An arginine-rich protein surface poses a mixed chemical problem: a binder has to accommodate long, positively charged side chains while covering the nonpolar patches between them. The site considered here, on a CMP/dCMP-type deaminase domain-containing protein from Streptomyces longispororuber, is mostly helical, with arginines scattered among alanines, prolines and other hydrophobic residues.

The target sequence is: MTPVFCTRRRFLSVASSVASSAVAVPSATGSAPSDERPDGQWWTGPWPTGLRAAAVRAMPAAVAYARSGRWPFGAVLVAADSGEVVAGAANTVQDEDPTAHAEMNVLRSATARGLSMARHVVVSTAEPCPMCAGALLWAGVRAVVFGTSSARIAALGVPQIALPFETVARHSTLGPHPAVGGGVRTDLTDPLYRAMARRRRRGRAG

The starting binder is a 114-residue nanobody: QVQLQESGGGLVQAGGSLRLSCAASGSNHINYNIGWYRQAPGKQREFVAISEVEFHYAAGSVKGRFTISRDNAKNTVYLQMNSLEPEDTAVYYCNVLNTVPGYWGQGTQVTVSA

Here is the predicted structure of the unmutated complex.
Amino acid sequence: MTPVFCTRRRFLSVASSVASSAVAVPSATGSAPSDERPDGQWWTGPWPTGLRAAAVRAMPAAVAYARSGRWPFGAVLVAADSGEVVAGAANTVQDEDPTAHAEMNVLRSATARGLSMARHVVVSTAEPCPMCAGALLWAGVRAVVFGTSSARIAALGVPQIALPFETVARHSTLGPHPAVGGGVRTDLTDPLYRAMARRRRRGRAG
Amino acid sequence: QVQLQESGGGLVQAGGSLRLSCAASGSNHINYNIGWYRQAPGKQREFVAISEVEFHYAAGSVKGRFTISRDNAKNTVYLQMNSLEPEDTAVYYCNVLNTVPGYWGQGTQVTVSA
Repeated sequence: MTPVFCTRRRFLSVASSVASSAVAVPSATGSAPSDERPDGQWWTGPWPTGLRAAAVRAMPAAVAYARSGRWPFGAVLVAADSGEVVAGAANTVQDEDPTAHAEMNVLRSATARGLSMARHVVVSTAEPCPMCAGALLWAGVRAVVFGTSSARIAALGVPQIALPFETVARHSTLGPHPAVGGGVRTDLTDPLYRAMARRRRRGRAG
Repeated sequence: QVQLQESGGGLVQAGGSLRLSCAASGSNHINYNIGWYRQAPGKQREFVAISEVEFHYAAGSVKGRFTISRDNAKNTVYLQMNSLEPEDTAVYYCNVLNTVPGYWGQGTQVTVSA
């Protein structure tokens, strides 16, 4: 079922559903402040034993995909049951399709193979943009793990729709909220976006 | 500062095998995440395989025909390519994942004849 809930309204329109809230402030993570200051990786939701480590271990493969294209965005799919990487893709927007982000390519490949997204983790070099976030939520992925945040990429001067994944997910009334990990292996992912920012600056100057 | 050198390319008949080498030099006390890539004329560069210290992964496009391994004592990563087909013809590159993207060496040519 695709609930069509789209109402632009001040918080007043939404306040009617706050009744009997024992916790006034929702928490996407135990303490997930802005990525500009945070040091390390952070996680929300419950994770099966070993699956976080498998997602961390898979980030180098996502980075490898990211390096194959003009735009350094890559993603891989990790099977929740085995912890193994079973699919991956790079961003291919330069080819024809402006929506061919790495996450979109992984989802399309996975669904073409009949894989159940509810049993898979998407590991991306960058925080999914709002388009990819919506797609991941519609696909019902078990979890989303990412390296460099949209906010950090934007701060480097690379254009982004810098709405956080958790913000998109929080507005969803679809099935179970995916578990999330962020800031994973930024030692490998941040250099991708620093290099992209340098290329864009040189291109504008020249 | 790591410098990489690809070798082992050449001409081989379909169904044959080759082993490519990626030898690292320079900063010898750092084990790097080494990826193999290939690019055929007129096509986009394609990811082939990656080796990290305890993790190896080959892209689905090579369907277990290619196996990546490493010899840390020699700072060398190998790409074993079996059951080669003409569509595997390309220049093969190795690259360090945690360096600046876009710096590619000369690579090693692999040509698979029918």

Numbering runs sequentially along each chain and follows no antibody scheme. All structures and binding effects are computed, not measured. Each trial is compared with the reference, the best design up to that point.

## Trial 1: F55N/H56K/V100D/G102S

When F55N/H56K/V100D/G102S is modeled, the complex is stabilized. In the binder's CDR3, V100 only grazes target R67 and R198, whereas D100 forms a salt bridge with R198. In CDR2, N55 gives up the phenylalanine's packing against target A61 and V85, while binder positions 56 and 102 make no lasting contact. The charge pair is a plausible source of the gain, though this trial cannot isolate it. All four substitutions enter the reference.

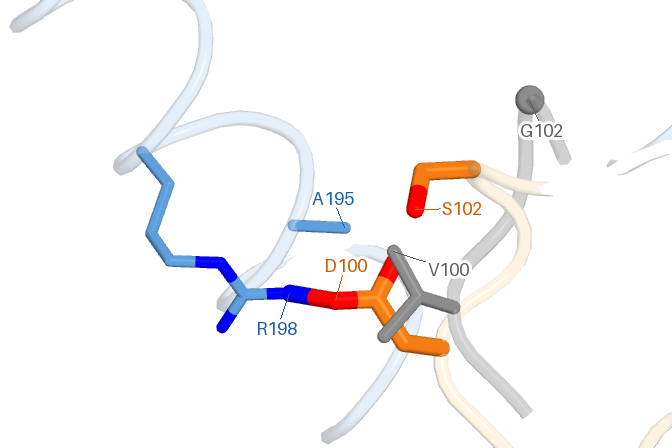
V100D and G102S beside target A195 and R198, with old side chains in gray, new ones in orange and target residues in blue. These views use one predicted model apiece and draw its polar contacts as dashes; the description keeps to bonds found in a majority of the models.

## Trial 2: N33L

With N33L, interaction with the target is predicted to be strongly favored. The CDR1 asparagine hardly reaches target R185 and L188, but leucine packs against P60 and L188, probably a better match for these nonpolar side chains. Hydrogen bonds to target R67 also rearrange, with binder R45 and S102 replacing V96 and T99. N33L is kept.

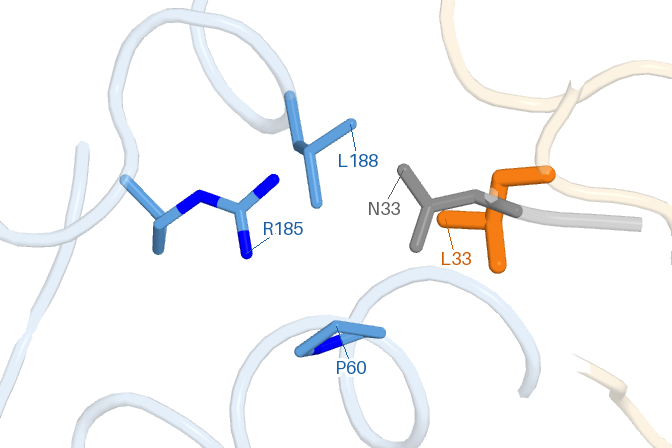
N33L with target P60, R185 and L188.

## Trial 3: Y57K/N98R

The Y57K/N98R variant's predicted affinity is far lower than the reference's, and no reliable binding arrangement emerges. Binder Y57, in CDR2, normally lies against target A61, Y65 and V85, while binder N98 brushes target L188. Losing the ring could hurt, as could adding positive charge near so many arginines. Neither substitution is kept.

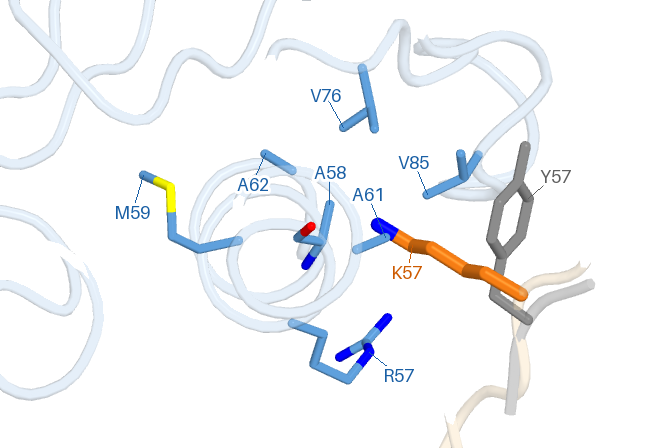
Y57K, laid onto the reference pose, with target residues including A61 and V85.

## Trial 4: D100N

Modeling D100N greatly destabilizes the complex, leaving the binder's placement uncertain. In the reference, D100 rests on target P191 and forms salt bridges with R194 and R198. Asparagine is nearly the same size but neutral, so the charge appears to be what matters. The aspartate stays.

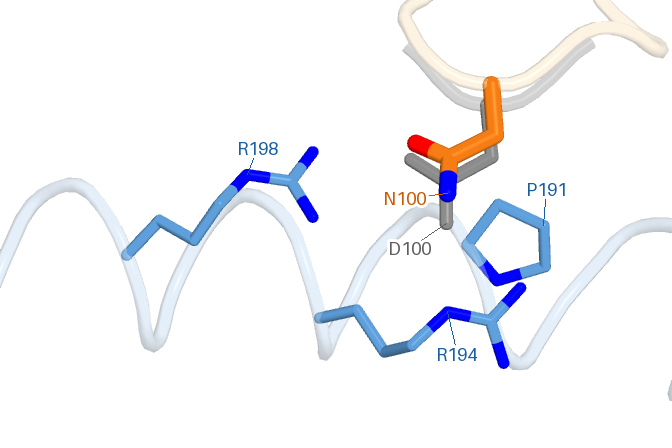
D100N, superimposed on the reference pose, with target P191, R194 and R198.

## Trial 5: Y57F

Under Y57F, binding is expected to be essentially unaffected. Phenylalanine loses the hydrogen bond to target Y65 but still packs against A61, Y65 and V85, and binder N55 gains a hydrogen bond to the backbone of target R57. The hydroxyl seems dispensable, but the reference is unchanged.

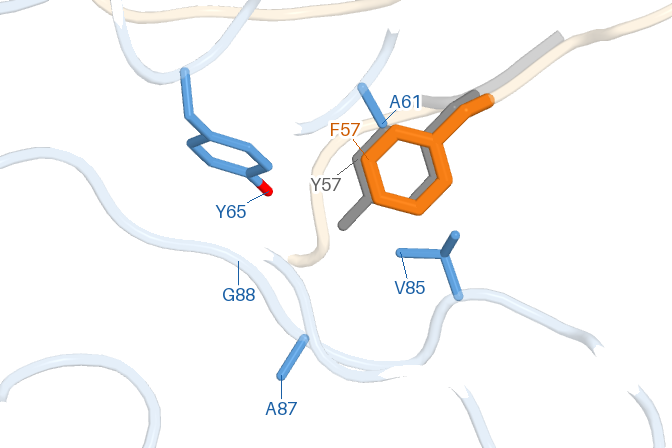
Y57F with target A61, Y65 and V85.

## Trial 6: Y57F/N98Y

For Y57F/N98Y, computed affinity is far lower. Binder Y98 packs against target L188, but the nanobody shifts: F57 leaves target Y65, I50 leaves target A64, and R45 and S102 lose their hydrogen bonds to target R67. Since Y57F alone is neutral, the larger side chain at 98 seems hard to accommodate in this setting. The pair is discarded.

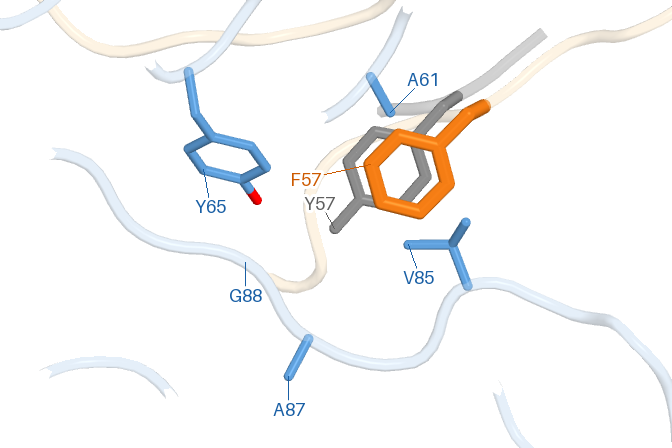
The Y57F substitution of this pair, with target A61, Y65 and V85.

## Trial 7: Y32K/P101D

When Y32K/P101D is modeled, the complex becomes more stable. The direct contacts do not explain why, as binder position 32 makes no steady contact and 101 only skims target R198, before and after. Elsewhere, binder L33, N55 and N98 gain contacts with target V63, R57 and L188, respectively, while binder R45, I50 and L97 lose some. Both substitutions carry forward.

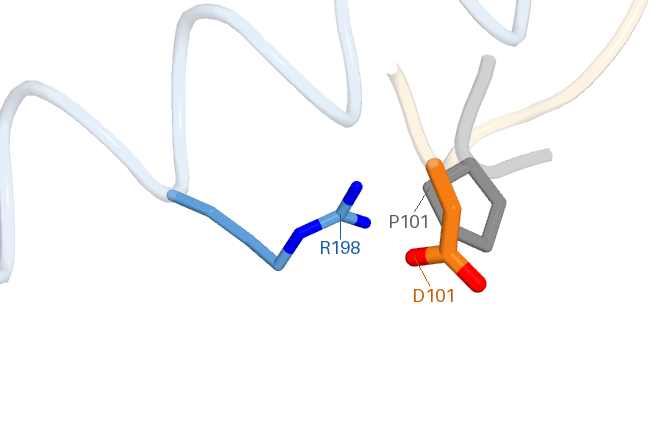
P101D with target R198.

## Trial 8: I50W/N55Q/V96D/S102Y

With I50W/N55Q/V96D/S102Y, interaction is predicted to be strongly disfavored. Binder W50 adds target A64 to its packing, and D96 makes a backbone hydrogen bond to target R67. Meanwhile, binder Q55 and Y102 trade hydrogen bonds for packing at target R57 and R67, respectively. Extra bulk or those lost bonds may be responsible, but the contacts single out no cause. The reference stands.

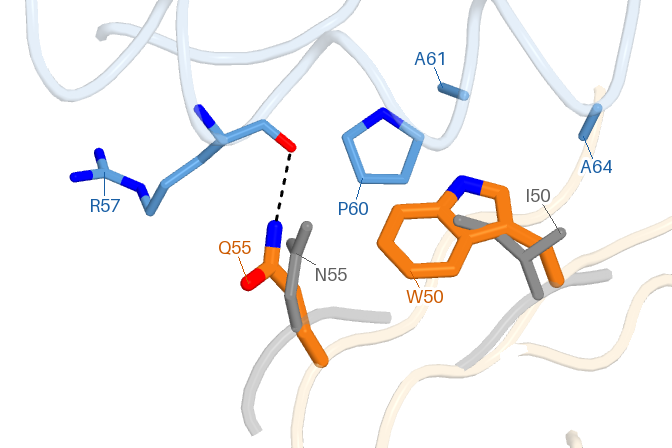
I50W and N55Q with target R57, P60, A61 and A64.

## Trial 9: T99P/D100M

The predicted affinity of T99P/D100M is far lower, with no dependable pose. Methionine cannot replace the salt bridges from binder D100 to target R194 and R198, which echoes D100N. Binder T99 has little contact to lose, although proline might constrain the loop. Both substitutions are dropped.

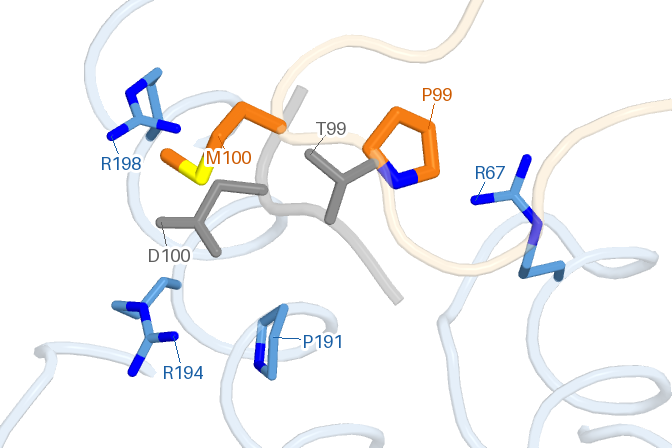
D100M and T99P, laid onto the reference pose, with target R67, P191, R194 and R198.

## Trial 10: E52D/Y57F/L97D/T99G

Modeling E52D/Y57F/L97D/T99G destabilizes the complex. Binder L97 packs against target A64 and R67 and hydrogen-bonds to R67 through its backbone; D97 exchanges all this for a salt bridge with R67. Binder D52 keeps the bridge to target R185, F57 retains only target A61, and G99 makes little contact. The new charge pair may not repay the lost packing, though the effects cannot be separated. The set is not kept.

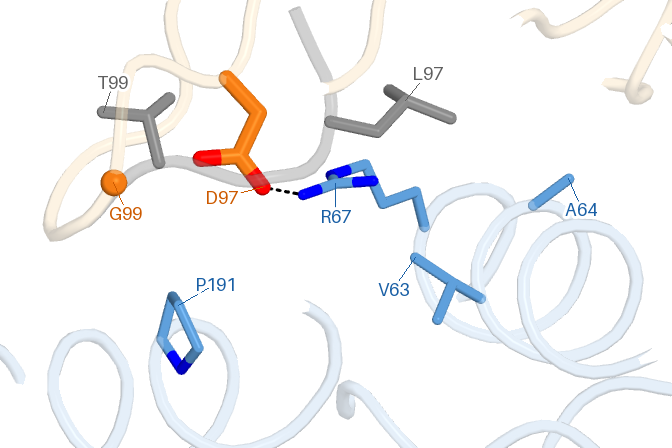
L97D and T99G with target V63, A64, R67 and P191.

## Trial 11: N31A/E52D/N98Y/T99G

Under N31A/E52D/N98Y/T99G, binding is expected to stay about the same. Binder D52 still pairs with target R185 and also packs against P60, suggesting that either acid can serve. Binder A31 and Y98 make no steady contact, and G99 only grazes target P191. Tyrosine at 98 thus seems tolerable in some combinations. The reference does not change.

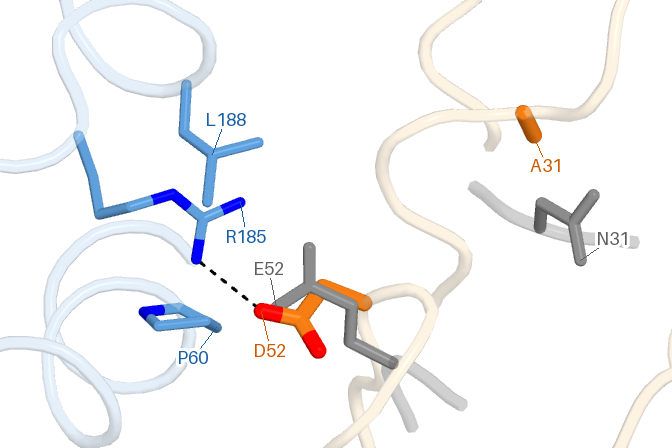
E52D and N31A with target P60, R185 and L188.

## Trial 12: Y57F

Tested on the reference that now includes Y32K/P101D, Y57F again leaves computed affinity about the same. The ring still covers target A61, Y65 and V85, and only the hydrogen bond to Y65 disappears. The reference keeps its tyrosine.

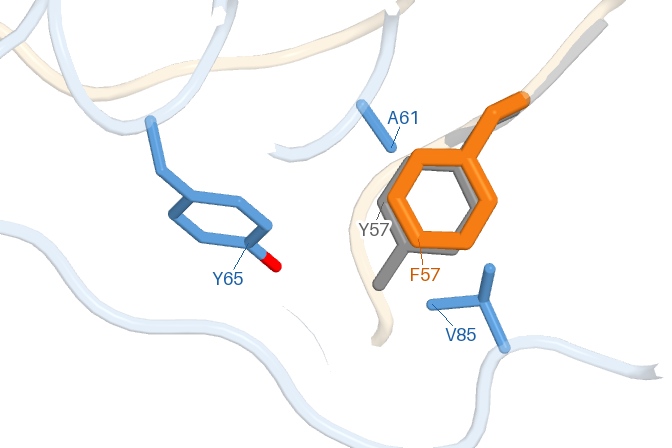
Y57F beside target A61, Y65 and V85.

## Trial 13: L33R/Y57T/N98F/D100N

When L33R/Y57T/N98F/D100N is modeled, the complex is severely destabilized and no trustworthy pose is found. D100N, already damaging alone, could be enough. The binder also loses its ring at 57 and puts a charge where L33 meets nonpolar target P60, V63 and L188. The contribution of N98F is unknown, and nothing carries forward.

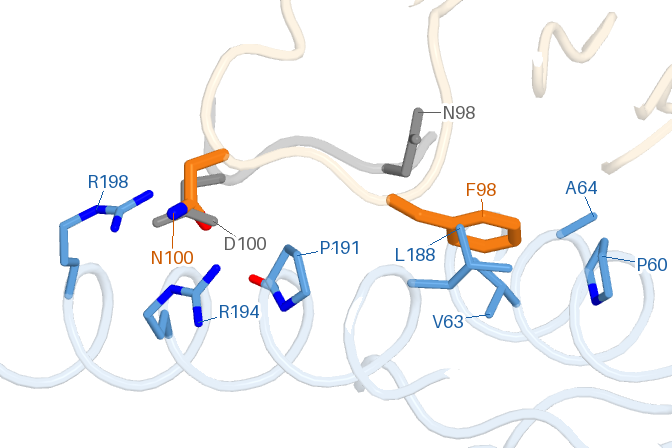
D100N and N98F, placed on the reference pose, with target residues including L188, P191, R194 and R198.

## Trial 14: L33D/N95Q

With L33D/N95Q, interaction is predicted to be much less favorable. Binder D33 keeps target P60 but loses V63 and L188. It forms a salt bridge with target R185 while binder E52 loses its own, so packing seems to be sacrificed merely to change that arginine's partner. Binder position 95 hardly engages target R67 with either side chain, although N95Q may still contribute. The pair is rejected.

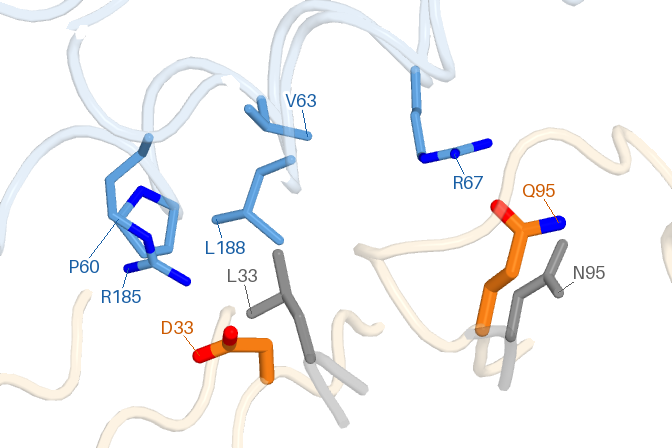
L33D and N95Q with target P60, V63, R67, R185 and L188.

## Trial 15: Y57W/S102T

The computed affinity of Y57W/S102T is far lower. Binder W57 still meets target A61 and V85 but loses Y65. Binder T102 lacks the serine's hydrogen bond to target R67, and N55 loses its bond to target R57. Either larger side chain might fit poorly, and neither is kept.

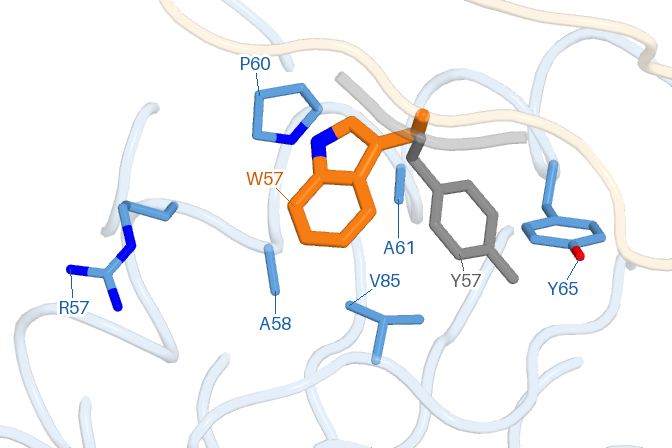
Y57W with target residues including R57, A61, Y65 and V85.

## Trial 16: Y57F/T99G

Modeling Y57F/T99G stabilizes the complex. Binder F57 leaves target Y65 and now packs against target R57, A58, A61 and V85. Framework residues F47 and G60 gain backbone hydrogen bonds to target S68 and Y65, respectively, and binder I50 regains target A64, although L33 loses its packing.

Binder G99 itself only brushes target P191. Because Y57F alone is neutral, glycine appears to make the difference here, perhaps by letting CDR3 flex as the binder resettles. Earlier combinations containing T99G bring no gain, so the benefit seems to depend on context. This pair joins the reference.

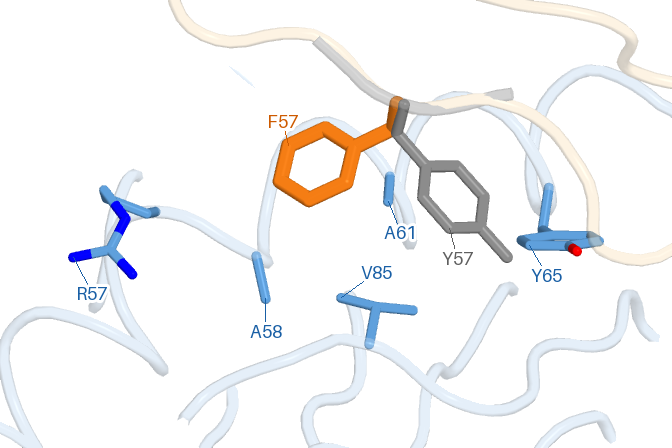
Y57F with target R57, A58, A61, Y65 and V85.

## Trial 17: G99S

Under G99S, interaction is predicted to be disfavored. Binder S99 gains a backbone hydrogen bond to target R194, and D101 a salt bridge with target R198. However, binder G60 and K63 lose their hydrogen bonds to target Y65 and V85, and L97 stops packing against target R67. The loop's local gains apparently cost more elsewhere, so glycine stays.

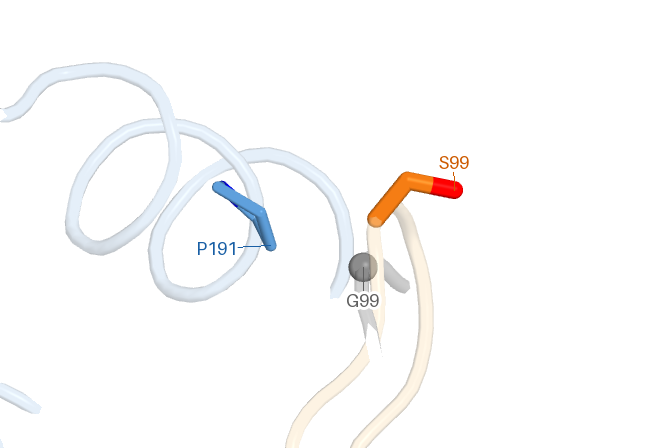
G99S with target P191.

## What the target wants

The best design comes from trial 16. It carries Y32K/N33L/F55N/H56K/Y57F/T99G/V100D/P101D/G102S and is predicted to bind far better than the start, with a confidently modeled interface.

Its sequence is: QVQLQESGGGLVQAGGSLRLSCAASGSNHINKLIGWYRQAPGKQREFVAISEVENKFAAGSVKGRFTISRDNAKNTVYLQMNSLEPEDTAVYYCNVLNGDDSYWGQGTQVTVSA

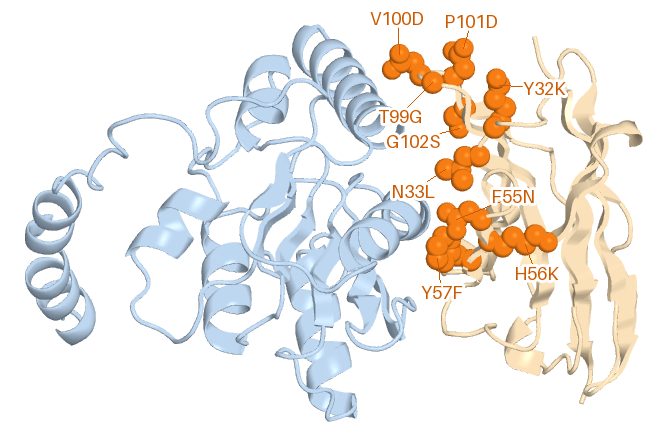
The final complex, with the target in pale blue, the binder in pale orange and side chains that differ from the start as orange spheres.

The predictions favor a nonpolar center with well-placed acids around it. Binder Y37, F47, I50 and F57 cover the target helix around P60, A61 and A64, with either tyrosine or phenylalanine suiting position 57. The clearest requirement is a negative charge at binder 100, near target R194 and R198, while an acid at binder 52 pairs with target R185. Target R67 is served by packing from binder L97 and hydrogen bonds from the small polar N95 and S102. Leucine is favored at binder 33, though its packing is absent from the final model, and glycine at 99 helps alongside F57.

The predictions argue most directly against neutralizing binder D100 or replacing G99 with serine. Charges at binder 33 or 97, nonaromatic residues at 57, tryptophan at 50 or 57, and larger residues at 102 also look best avoided, although each is tested only alongside other substitutions.